# Tuning a minibinder against dUTP diphosphatase

The target was a Terrabacteria dUTP diphosphatase, an enzyme that hydrolyzes dUTP. Its binding site combined a hydrophobic patch with a short helix and a polar, partly basic rim. All structures and outcomes here came from model predictions rather than experiments.

Target sequence: MRKFEVIKAYLDQNIQKPKRSSKFSAGYDIESAEDLSIAPGEIKKVPTGLKVLMPNDEVLMIYPRSSLGIKKGLITSNAVGVVDSDYYNNLDNEGHLMIPLYNFSKEVVEIKKGERVAQGIFQKYFLTEDDEATEKRLGGFGSTGQ

Starting binder: GLNRALVRAEAHRLLREISRALQRLLRAEARGAPPDVIERAREALDAAIDRYREFVEENGFDDDDDDDDDDDLQ

In silico complex, binder last:
């Protein structure tokens, strides 16, 4: 099962689920759930209002959008985000995907609700023959900024 | 054309340099590195930002016709 869901805190916010940009593109466009401002030199976690359910052998990779860098002076502070399958419904934040953006410009940058702030690609991953990780995630967050 | 694609590719490369410098600074801060190490990492970040700004200024990359961000995924 692979799907985006709206987290409880945003159920009444008319959050649109991510869409692919074209029929054969791999990336899902991830939008800001809120209007917000990012001051020069600030890193701000942009809420998406979304969580993601995916198979245990998949990872969601979060990529920056080059247009944010070129047009607005925003880049992700974690370069490429890694969202593990066990981030979903964790006890701290329900698996809320948040996009950490750094403003390297000299101006306050505005982000509007519904503005595309990242791209997500689902990928399979594989384990080494001698893998020993057995611990379940009970809280915390993935690579999206917390 | 080809010239525009090369300018865009270089802009992307310079943005990645900013990202790399930012990560180095953030990691140094997280581990409590000595102040002079943090200062050098911050200077490297500022230099990367300056190189990007100079490139954009020199090439007139104030282009509003780029509505599609698919090149980040291709």

Residues belong to the binder unless labelled as the target's. Initially, helix 1 laid L15, I18 and L22 across target I75, Y102 and F104, while helix 2 added L45, I49 and Y52. An acidic tail ran past target R65, S66 and K71. Each mutant was compared with the template, meaning the best design so far.

## Mutant 1

L15->F with D64->Q greatly underperformed in silico. The ring kept leucine's contacts with target G69 and F104 and added target S66 and I75, while Q64 found no steady partner. D69 lost its salt bridge to target R65.

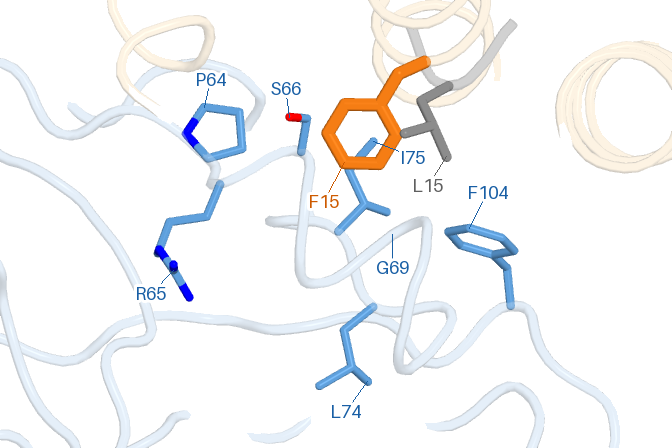
L15->F near target G69, I75 and F104, with the old side chain gray, the new orange and the target blue. Throughout, dashed lines are the polar contacts of just the one model drawn; a bond that most other predictions lack is treated as absent in the text.

## Mutant 2

I18->M and L22->K made binding far less likely, by the model. Both positions kept their partners, and K22 also reached target I43. Placing a charge against hydrophobic target I43 and Y102 may have been costly.

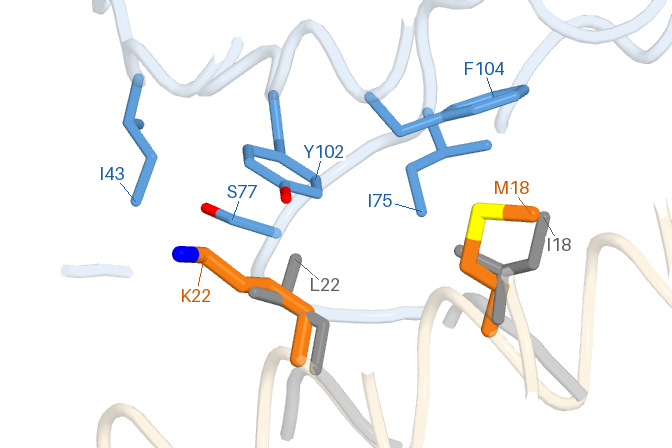
I18->M and L22->K beside target I43, I75, Y102 and F104.

## Mutant 3

Combining I18->K, L45->I, D69->Q and D70->F was far inferior by the score. No reliable binding arrangement emerged. Plausibly, lysine suited I18's nonpolar spot on target I75 and F104 poorly, and neutral Q69 could not replace the salt bridge to target R65.

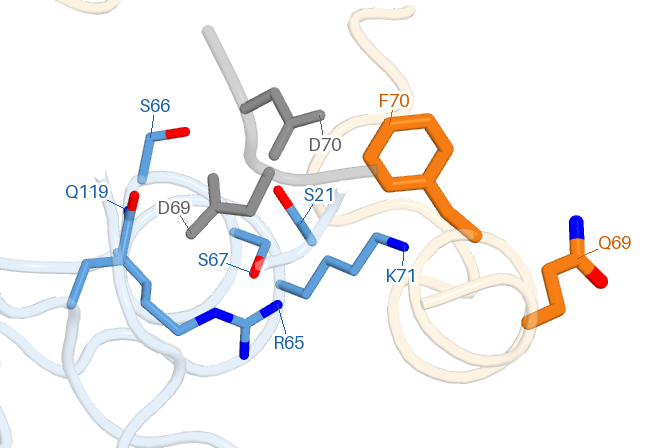
D69->Q and D70->F, overlaid on the template's pose near target R65, S67 and K71.

## Mutant 4

The swaps L22->M, Y52->H, R53->Q and D71->S underperformed badly in silico. M22 and H52 retained their partners, but Q53 lost arginine's hydrogen bond to the target F104 backbone. The binder shifted, and the tail gave up contacts with target R65 and S66.

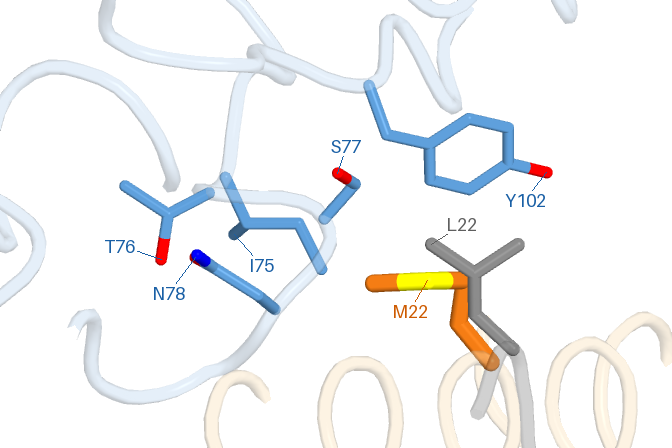
L22->M beside target S77 and Y102.

## Mutant 5

With I18->Y, R53->Y, D64->W and D69->H, the design was much less likely to bind, by the model. It docked differently: Y18 left target F104, W64 settled on target Y63 and Q119, and H69 had no steady contact. The new contacts thus belonged to a rearranged interface.

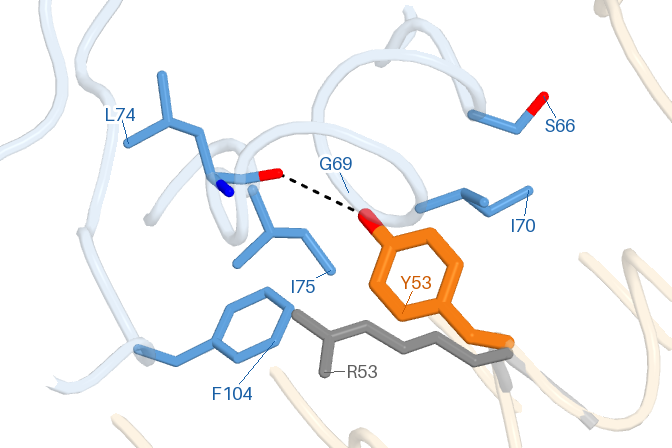
R53->Y near target G69, I75 and F104, with the old binder overlaid on the new pose.

## Mutant 6

I18->A, D64->E, D66->L and D72->N proved far inferior by the score. Small A18 lost target F104 and only grazed target I75, while N72 lost aspartate's hydrogen bonds to target S66 and Q119. L66's packing against target I70 and K71 apparently could not compensate.

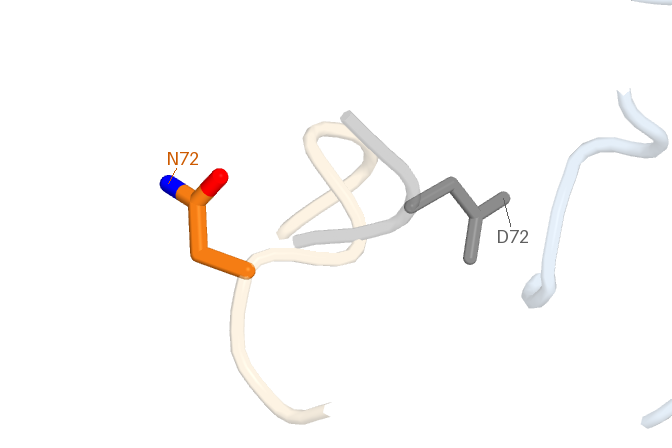
D72->N, with the old binder overlaid on the new pose and no target residue near enough to draw.

## Mutant 7

L15->V, L26->E, I49->L and D66->Q sharply underperformed in silico. The model could not place this binder with confidence. Shortening L15 beside target F104, or putting a charge where L26 had met target I43, might have disrupted hydrophobic packing.

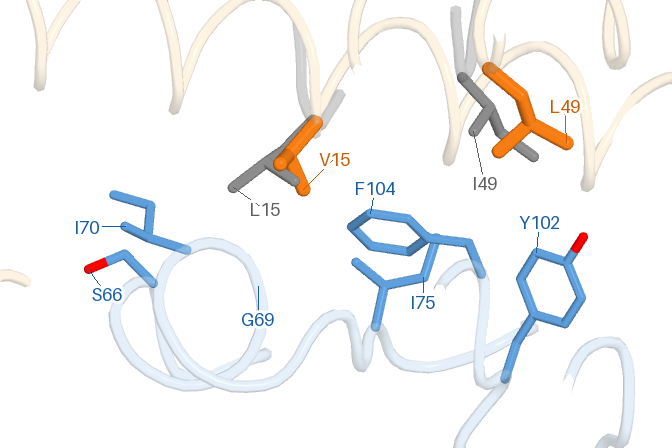
L15->V and I49->L near target G69 and F104.

## Mutant 8

After L15->E, I18->Y, L22->A and L73->M, binding was far less likely, by the model. The pose was uncertain. Three aliphatic residues covering target I75, Y102 and F104 had become charged, bulky and small, respectively, probably spoiling the fit.

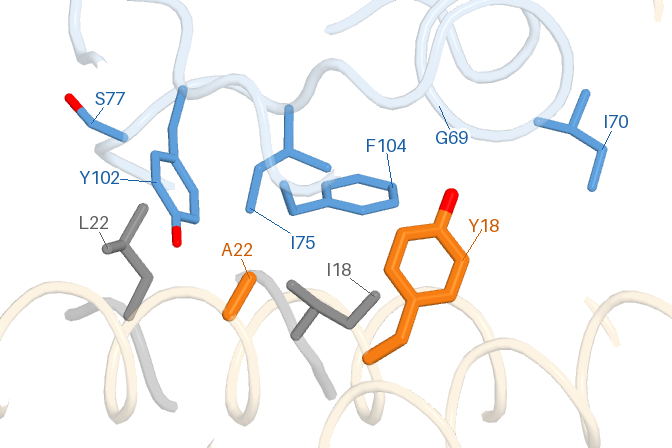
I18->Y and L22->A near target I75, Y102 and F104.

## Mutant 9

The mutant carrying L15->H, R53->W, F61->Y and D70->T was greatly inferior by the score. H15 kept leucine's partners and hydrogen-bonded to the target L74 backbone, W53 lay against target F104, and Y61 stayed on target I70. These contacts did not explain the drop.

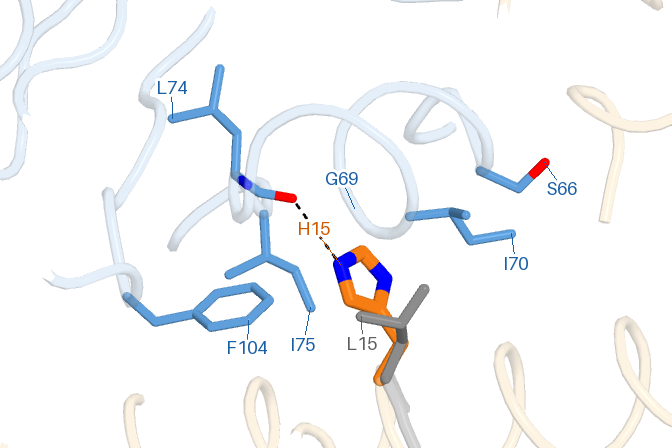
L15->H beside target G69, L74, I75 and F104.

## Mutant 10

Pairing L45->Y with D70->E underperformed heavily in silico. No dependable complex was predicted. L45 had rested on target Y102, whereas D70 had no steady partner, so crowding by tyrosine seemed the likelier cause.

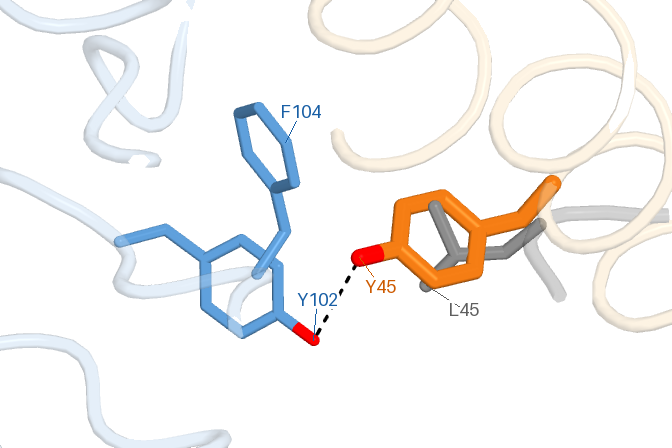
L45->Y beside target Y102 and F104.

## Mutant 11

H12->L, Q23->N, L26->V and D63->Y came out about level by the score, leaving the starting design as the template. L12 lost histidine's hydrogen bond to target S66 but reached target I70, as did Y63. N23 bonded to the target S77 backbone, while V26 nearly lost target I43. Gains and losses may have cancelled.

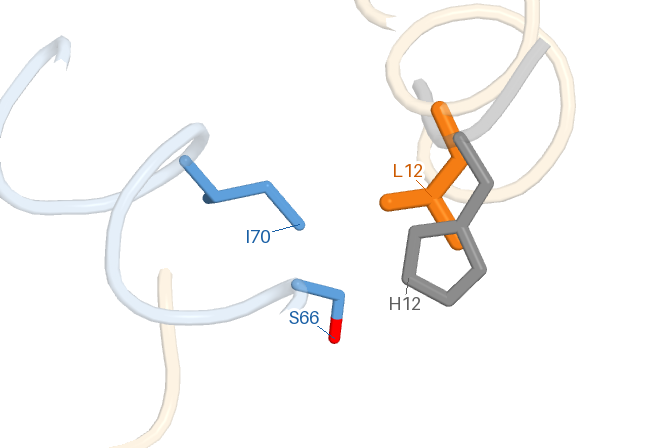
H12->L beside target S66 and I70.

## Mutant 12

R53->Y with L73->F outperformed the template in silico, and both swaps were carried forward. Arginine had hydrogen-bonded to the target F104 backbone but sat near positively charged target K106. Tyrosine instead lay against target F104 and S105, possibly easing repulsion. F73 kept leucine's hydrophobic partners, target Y63 and I121, while losing target Q119.

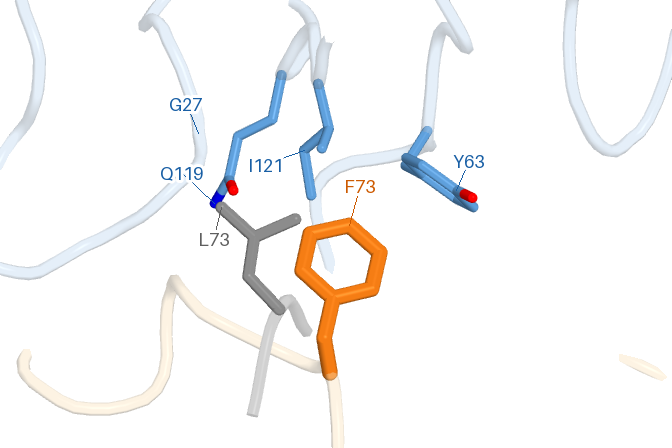
L73->F near target Y63, Q119 and I121.

## Mutant 13

L22->S and Q23->N left the design far less likely to bind, by the model. Its placement was unreliable. L22 had covered target S77 and Y102, and Q23 had bonded to the target S77 backbone. Since mutant 11 tolerated N23, losing leucine's nonpolar bulk was the stronger suspect.

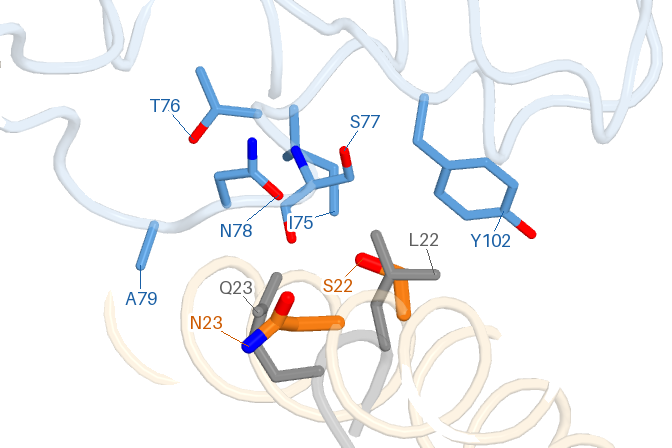
L22->S and Q23->N near target S77, N78 and Y102.

## Mutant 14

H12->I with the reversal Y53->R roughly matched the template in silico and was not kept. I12 touched target S66 as histidine had. R53 regained both its backbone hydrogen bond and its proximity to target K106. Either tyrosine had contributed little, or I12 offset its removal.

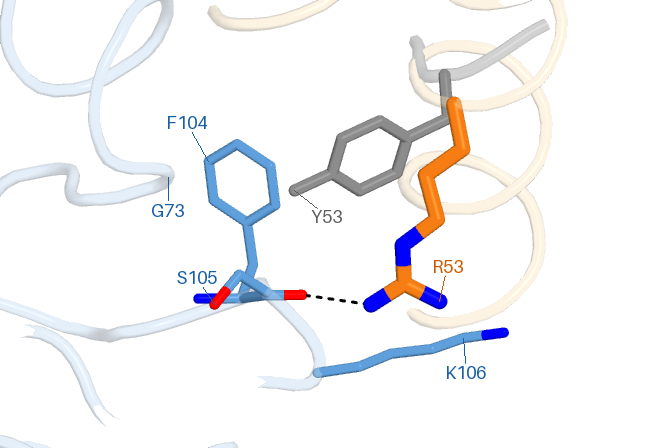
Y53->R beside target F104, S105 and K106.

## Mutant 15

R8->I, I18->W, S19->V and Y52->S were together far inferior by the score. The model found no convincing pose. I18 and Y52 had both contacted target F104, so enlarging one and shrinking the other may have upset packing around that ring.

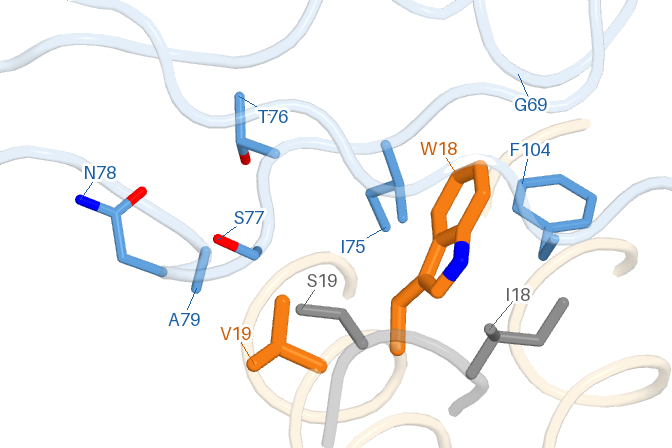
I18->W and S19->V near target I75, A79 and F104.

## Mutant 16

H12->I, L15->I, S19->M and D70->P made binding more likely, by the model, and this mutant became the template. Where serine had only brushed the surface, M19 reached target P64, I75 and A79. I12 moved from target S66 to target I70, which I15 also gained. P70 exchanged a salt bridge with target R116 for packing against target Q119, and I18 lost target I75. Broader hydrophobic coverage plausibly helped, though no swap was tested alone.

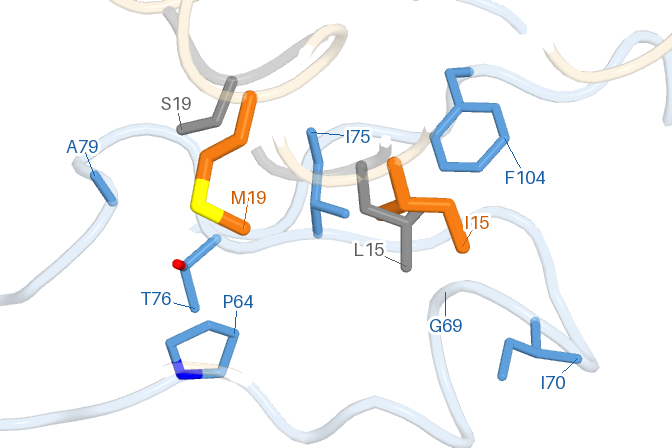
L15->I and S19->M near target P64, I70, I75 and A79.

## Mutant 17

I15->V, I18->V, L22->Y and Y53->L underperformed in silico and were not retained. The binder sat differently: V15 left target G69, I70 and F104 for target I75 and A79, while Y22 left target S77 and bonded to the target G41 backbone. Redistributing bulk along the helices may have encouraged the move.

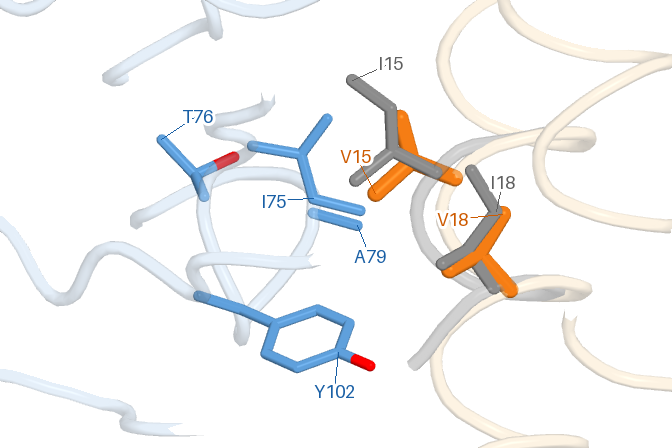
I15->V and I18->V near target I75, A79 and Y102, with the old binder overlaid on the new pose.

## The final design

Mutant 16 was the best overall and superior to the start by the score, with a confidently predicted interface. It carried H12->I, L15->I, S19->M, R53->Y, D70->P and L73->F.

Final sequence: GLNRALVRAEAIRLIREIMRALQRLLRAEARGAPPDVIERAREALDAAIDRYYEFVEENGFDDDDDDDDPDDFQ

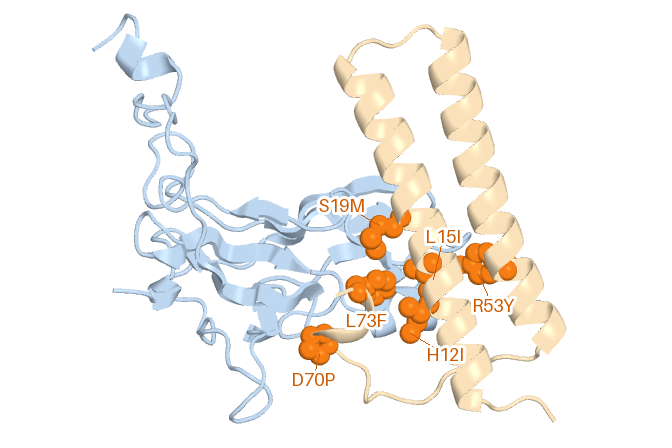
The final complex, with the target pale blue, the binder pale orange and side chains differing from the start as orange spheres.

## What this target wants

The predictions favored a nonpolar stripe of medium-sized side chains on helix 1: I12 and I15 against target I70, M19 over target P64, I75 and A79, L22 on target Y102, and L26 on target I43. Target F104 was the hub, surrounded by aliphatic I15, I18 and I49 and aromatic Y52 and Y53. Positions 12 and 53 tolerated some variety.

In the tail, the favored design kept aspartates for the polar rim, with D66 pairing with target K71, and D68 and D72 hydrogen-bonding to target S66. P70 and F73 supplied packing, the latter now against target P64 and S66.

The predictions disfavored charges in the hydrophobic stripe and every mutant that replaced I18, L22, L45 or Y52. At position 15, only leucine and isoleucine appeared in templates. Because swaps always came in groups, these patterns suggested preferences without establishing any single residue's effect.